The target was a Knr4/Smi1-like domain-containing protein from an unclassified Chryseobacterium.

Target sequence: MKKVIFINKGLNNEDIKAVKCVDDKYMLLSYFVGQFRFLDDIQEVIDDLENVKNGLQTWGDIIYPLGNNWDIGYGNGSLDVENNVAYFLTGNKYNKSFKIPIQEFIDIMKDWKVFMT

Starting minibinder sequence: MTDEEEQAVTAVLLIAFRARASGDPGEKARLMAEIKRRLEQFPIEVRHLATQQVRQILGIRAR

Predicted structure:
Amino acid sequence: MKKVIFINKGLNNEDIKAVKCVDDKYMLLSYFVGQFRFLDDIQEVIDDLENVKNGLQTWGDIIYPLGNNWDIGYGNGSLDVENNVAYFLTGNKYNKSFKIPIQEFIDIMKDWKVFMT
Amino acid sequence: MTDEEEQAVTAVLLIAFRARASGDPGEKARLMAEIKRRLEQFPIEVRHLATQQVRQILGIRAR
Repeated sequence: MKKVIFINKGLNNEDIKAVKCVDDKYMLLSYFVGQFRFLDDIQEVIDDLENVKNGLQTWGDIIYPLGNNWDIGYGNGSLDVENNVAYFLTGNKYNKSFKIPIQEFIDIMKDWKVFMT
Repeated sequence: MTDEEEQAVTAVLLIAFRARASGDPGEKARLMAEIKRRLEQFPIEVRHLATQQVRQILGIRAR
């Protein structure tokens, strides 16, 4: 069962695309995925997640020393990836915490890249 | 999303297009402030959706 869907709104001769969660409990996932609006940024997230999955880097390696920050910051939440699980941890009362397998997360990011192409 | 919510989101996106097209820093700042004010009035689910779309129009990167 999908956790997010991709929508396209045509306006002013432009395709304005977005990620919507199918259930409010996955709102942090939709927010994280949909913040990446450029194909190279989407691909960077995919590469980082695959490196973590394959044991080539830890999530800490990506966030801290490389300067990349995939946190859902500004009080909305955070993303922690450990033991092939992506933990979406809420920072406020509007969103819920949840976890998904890292491969499911990678697949969603790949599908988002295709949709944005 | 209700028809009223969709119309309100569309109005915000049109303001984002005007802000993108503006060459006047003062006008751009006022339009950006108006966008923020309108987004904050939306229910959380609508706000998250509209924010994605505004960021696309304005070319804002996540980082």

All structures and outcomes here were predicted by computation rather than measured, so real binding may differ.

The first trial changed the binder's arginine 20 to histidine and arginine 61 to aspartate. Predicted affinity fell sharply. Arg20, in the first helix, had formed a salt bridge with the target's Glu14, while Arg61, in the tail, had paired with the target's Asp40 and Asp41 and rested against Phe38. The variant could not be placed reliably, but aspartate would probably be repelled there, and mostly neutral histidine is a poor replacement for a positive charge.

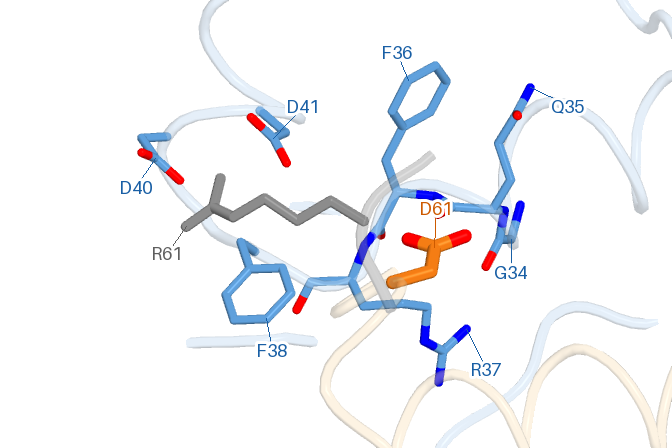
Arginine 61 to aspartate, overlaid on the earlier pose near the target's Phe38, Asp40 and Asp41, with the old side chain gray, the new one orange and target residues blue. Each close-up shows one of several predicted models, with close polar atoms joined by dashes; the text follows the consensus of the predictions, so the two can differ.

The second trial combined threonine 10 to tryptophan with glutamine 52 to valine, and it came out far behind in the prediction. The binder's Thr10 had hydrogen-bonded to the target's Lys9 and touched Leu11. Gln52, in the binder's third helix, had hydrogen-bonded to the target's Arg37 and the backbone of Val19. No dependable complex emerged, perhaps because valine's side chain cannot make such bonds, or because tryptophan was too bulky.

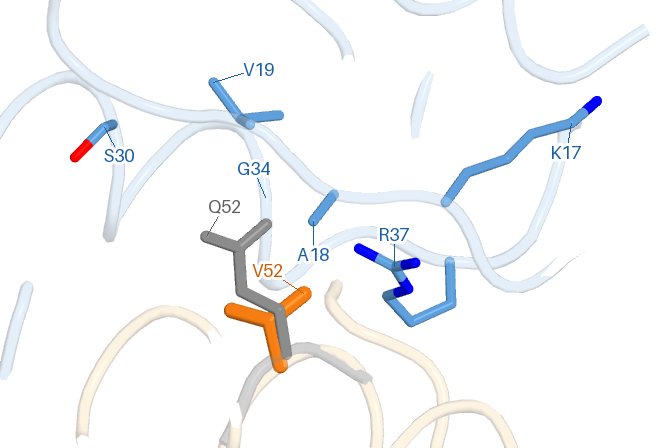
Glutamine 52 to valine, overlaid on the earlier pose beside the target's Ala18, Val19, Gly34 and Arg37.

Next came leucine 13 to aspartate with glutamine 52 to methionine. Predicted affinity again fell steeply. The binder's Leu13 had lain against the target's Lys9 and Leu11, a nonpolar contact that aspartate would struggle to keep, and methionine lacked the hydrogen-bonding amide of Gln52. The binding mode became uncertain, and either substitution could have been responsible.

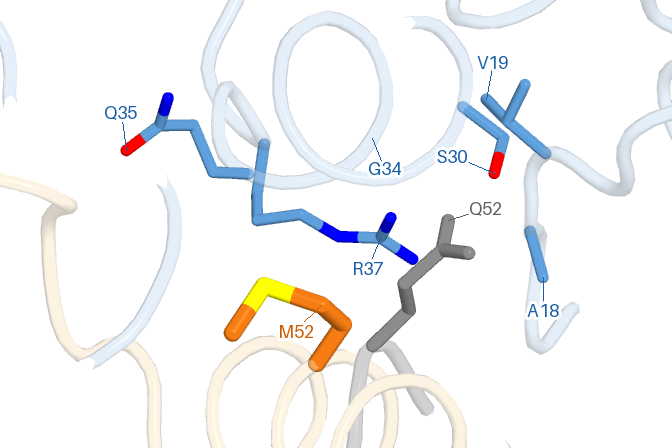
Glutamine 52 to methionine, with the target's Ala18, Val19, Gly34 and Arg37.

The fourth trial, isoleucine 44 to arginine, finished far behind the parent sequence in the prediction. Ile44, in the binder's third helix, had nestled against the target's Met27 and Tyr94. Trading a compact hydrophobic group for a long, charged one may have disturbed that packing in this sequence, but there was no trustworthy structure to show the cause.

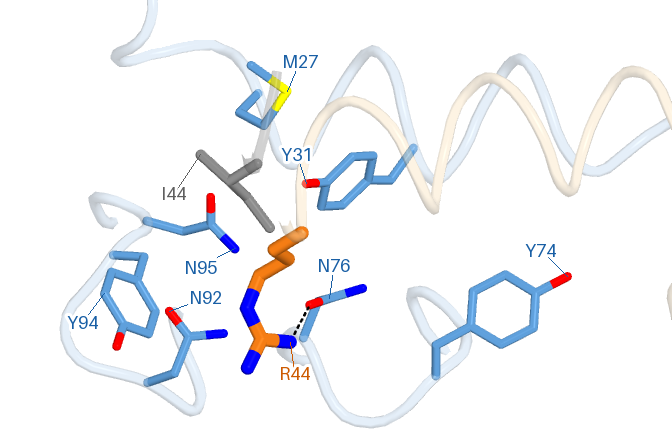
Isoleucine 44 to arginine, near the target's Met27, Tyr31, Tyr94 and Asn95.

With leucine 13 to phenylalanine and glutamate 45 to methionine, predicted affinity fell a long way. The binder's Glu45 had touched the target's Met27 while sitting near the like charge of Asp24, so a neutral replacement was chemically plausible. The rigid ring at position 13 may have fitted poorly against the target's Lys9 and Leu11, but the variant had no clear placement and the two effects could not be separated.

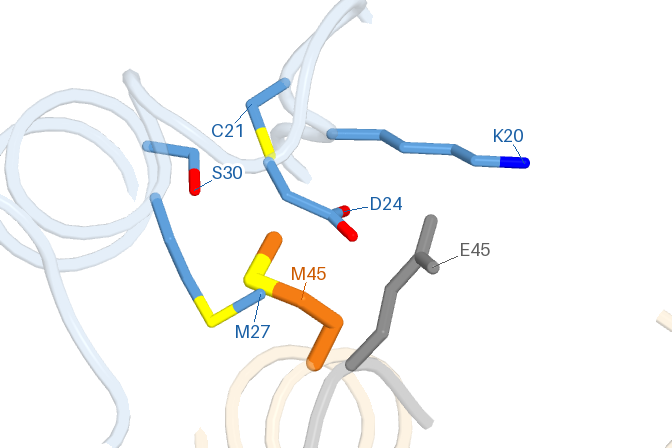
Glutamate 45 to methionine, overlaid on the earlier pose near the target's Lys20, Asp24 and Met27.

The sixth trial, still made on the starting design, changed glutamine 53 to methionine. Predicted affinity rose greatly. The binder's Gln53 had lain over the target's Ile16 and Ala18 without hydrogen-bonding to either. Methionine kept those contacts and also reached the target's Lys9. A flexible, nonpolar side chain probably suited this strand surface better than an amide with no partner. This variant became the parent sequence.

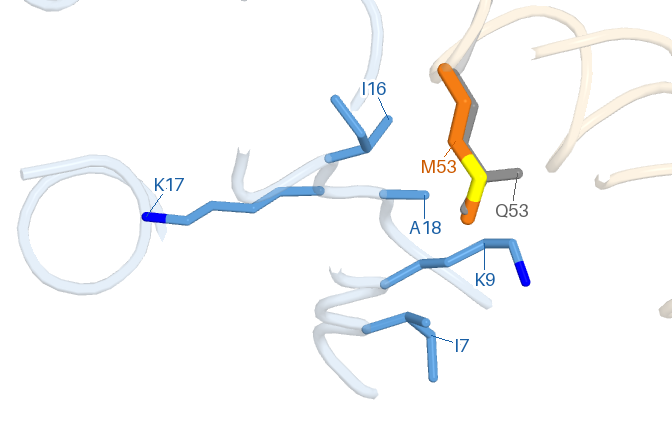
Glutamine 53 to methionine, with the target's Lys9, Ile16 and Ala18.

Leucine 14 to aspartate and leucine 49 to glutamate were tried together, and the pair came out far behind in the prediction. Binder position 14 lost its hold on the target's Leu11, and the binder's Thr10 let go of both Lys9 and Leu11 on the target. Glu49 still touched the target's Lys20 and also met Ile7, but the binder's Ile44 left the target's Met27. Putting charges at these hydrophobic positions seemed to loosen the wider interface.

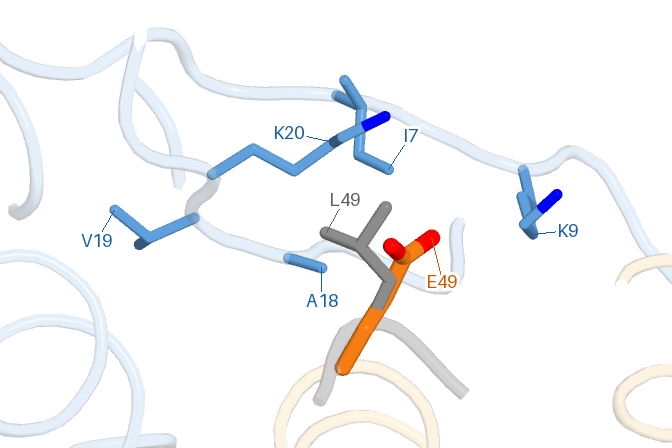
Leucine 49 to glutamate, beside the target's Ile7 and Lys20.

The eighth trial changed glutamate 6 to tyrosine and phenylalanine 17 to leucine. Predicted affinity fell. At binder position 6, a salt bridge with the target's Lys9 gave way to a hydrogen bond, while the smaller Leu17 kept the target's Leu11 and Asn12 but no longer reached Glu14. The binder's Thr10 and Ile44 also lost packing. The missing charge, the missing ring or both may have mattered.

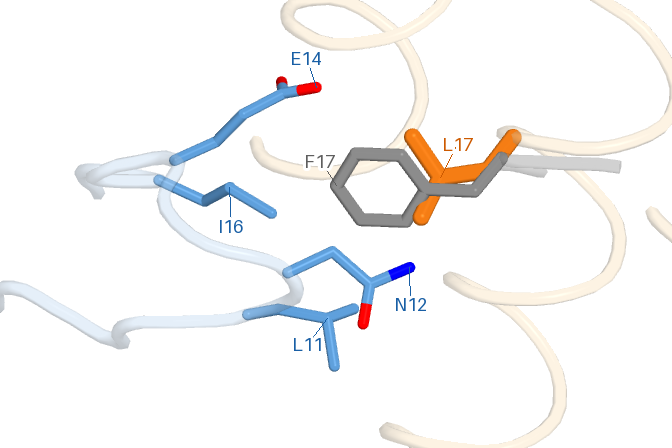
Phenylalanine 17 to leucine, with the target's Leu11, Asn12 and Glu14.

A single substitution, glutamine 56 to asparagine, put the design far behind in the prediction. The binder's Gln56 had hydrogen-bonded to the target's backbone at Asp15 and Lys17, and also to Arg37. Asparagine touched the target's Ile16 and Arg37 but made none of those bonds. It carries the same amide on a chain one carbon shorter, so reach appeared to be decisive.

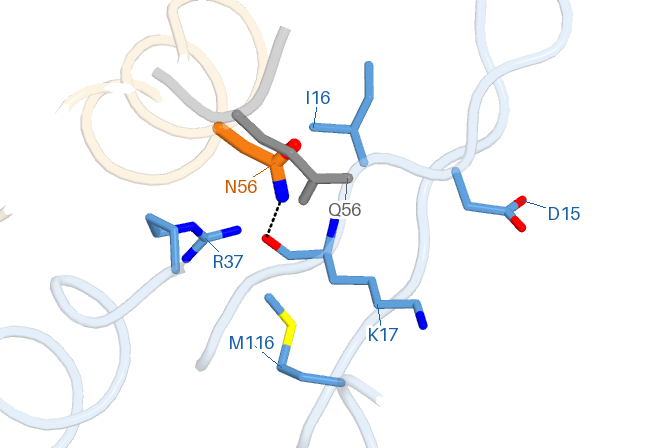
Glutamine 56 to asparagine, among the target's Asp15, Ile16, Lys17 and Arg37.

The tenth trial paired leucine 13 to valine with arginine 20 to glutamine, and predicted affinity fell heavily. The resulting complex was too uncertain to interpret. Judging from the old contacts, valine may have been too short to cover the target's Lys9 and Leu11, and neutral glutamine could not have kept the salt bridge with its Glu14.

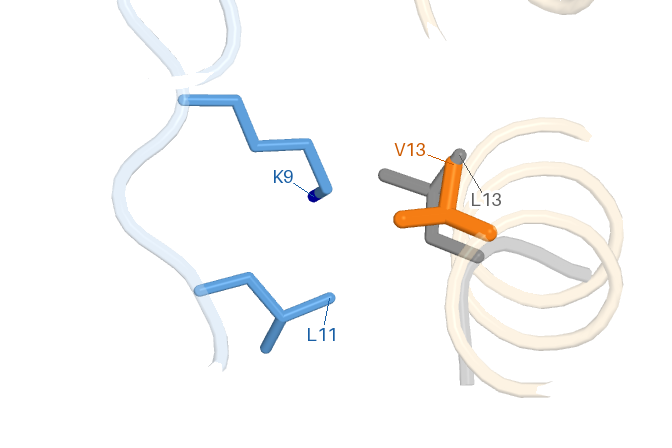
Leucine 13 to valine, next to the target's Lys9 and Leu11.

Changing glutamine 56 to isoleucine left the variant far behind the parent sequence in the prediction. No convincing arrangement on the target was found. Isoleucine has no side-chain group that could bond to the backbone of the target's Asp15 and Lys17. Together with the asparagine result, this suggested that the position needed both polarity and length.

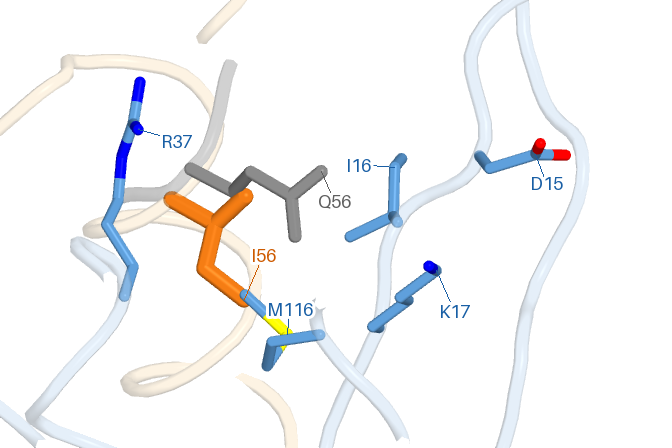
Glutamine 56 to isoleucine, among the target's Asp15, Ile16, Lys17 and Arg37.

The twelfth trial combined glutamate 6 to aspartate with isoleucine 44 to arginine. It came out ahead in the prediction. The binder's Asp6 preserved the salt bridge with the target's Lys9. Where Ile44 had touched the target's Met27, arginine lay along Tyr94 in a target loop, hydrogen-bonding to its backbone and to Asn95. The same arginine had fared very poorly alone in the starting design, so its effect apparently depended on context, possibly on Met53 steadying the helix. Both substitutions were carried forward.

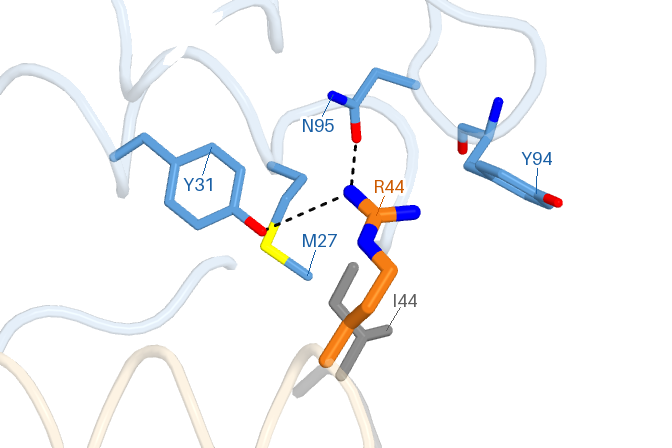
Isoleucine 44 to arginine, with the target's Met27, Tyr94 and Asn95.

Then came leucine 49 to isoleucine and arginine 55 to glutamate, and predicted affinity rose. Ile49 touched the target's Ile7 and Lys20, just as leucine had. The binder's Arg55 had made no lasting contact, whereas glutamate formed a salt bridge with the target's Arg37, which gave up its hydrogen bonds to the binder's Gln52 and Gln56. Reversing a charge near that arginine was a plausible source of the gain, though the trial did not isolate it. Both substitutions entered the parent sequence.

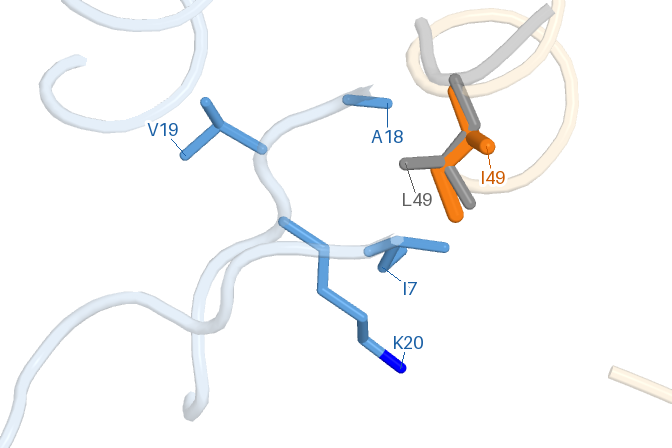
Leucine 49 to isoleucine, beside the target's Ile7 and Lys20.

The fourteenth trial changed glutamate 55 to glutamine, and predicted affinity stayed about level. Glutamine only grazed the target's Arg37, which regained its hydrogen bonds to the binder's Gln52 and Gln56. Those bonds may have compensated for the lost salt bridge. The preceding gain might also have come from removing Arg55, or from Ile49. The parent sequence kept Glu55.

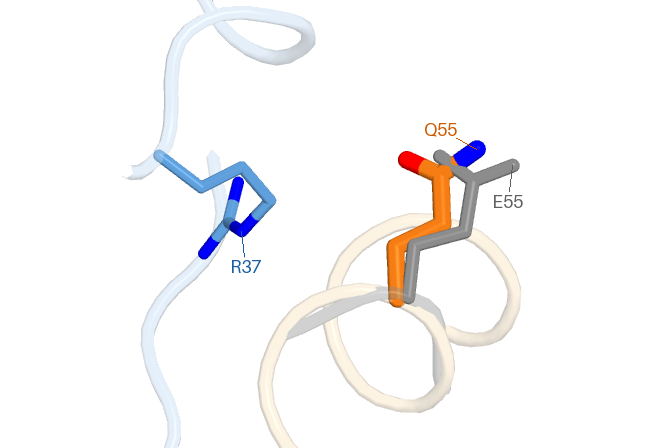
Glutamate 55 to glutamine, with the target's Arg37.

Arginine 20 to methionine, together with isoleucine 57 to glutamine, came out far behind in the prediction. Met20 lost the salt bridge to the target's Glu14 and found no stable partner. Gln57 hydrogen-bonded to that glutamate, but gave up isoleucine's packing against the target's Ile16. The new bond, and added contacts from the binder's Val9 and Ala62, apparently could not make up for these losses.

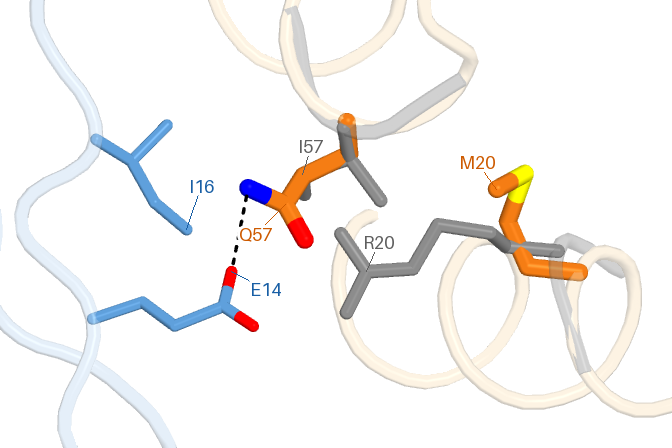
Isoleucine 57 to glutamine and arginine 20 to methionine, with the target's Glu14 and Ile16.

The sixteenth trial returned aspartate 6 to glutamate. The prediction was essentially unchanged, and the parent sequence kept Asp6. Either acid formed the salt bridge with the target's Lys9, so charge seemed to matter more than length. This also pointed to the binder's Arg44 as the likelier source of the gain in the twelfth trial.

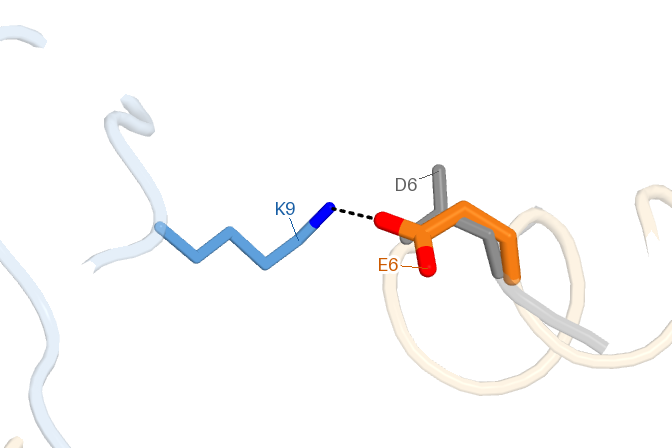
Aspartate 6 to glutamate, with the target's Lys9.

The best design was therefore the one from the thirteenth trial, which stood far ahead of the start in the prediction and had a confidently modelled interface. It carried glutamate 6 to aspartate, isoleucine 44 to arginine, leucine 49 to isoleucine, glutamine 53 to methionine and arginine 55 to glutamate.

Final sequence: MTDEEDQAVTAVLLIAFRARASGDPGEKARLMAEIKRRLEQFPREVRHIATQMVEQILGIRAR

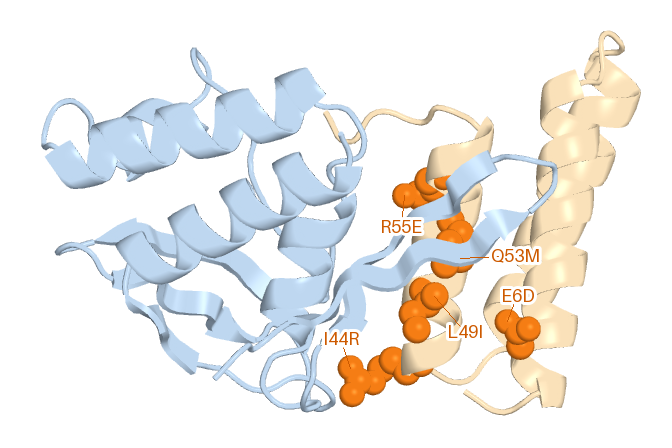
The whole final complex, with the target pale blue, the binder pale orange and the side chains that differ from the start as orange spheres.

For this target, the predictions favored nonpolar cover over the strand residues Ile7, Leu11, Ile16 and Ala18. The binder supplied it through Leu13, Leu14 and Phe17 on the first helix and Ile49, Met53 and Ile57 on the third, with Met53 giving the clearest single gain. Alongside, they favored glutamines at binder positions 52 and 56 that could hydrogen-bond to the target's backbone, although only position 56 was tested alone.

Around that core, the favored designs matched the target's charges: an acid at binder position 6 for Lys9, Arg20 for Glu14, and Arg61 for Asp40 and Asp41. Glutamate and glutamine served about equally at position 55, facing the target's Arg37, and arginine at 44 reached the target's Tyr94 and Asn95 in designs that already had Met53. The predictions argued most directly against shortening Gln56 or making it nonpolar. With less certainty, because those substitutions came in pairs, they also argued against replacing Leu13 or Gln52, removing Arg20, and putting charged or polar side chains into the binder's hydrophobic core of contacts.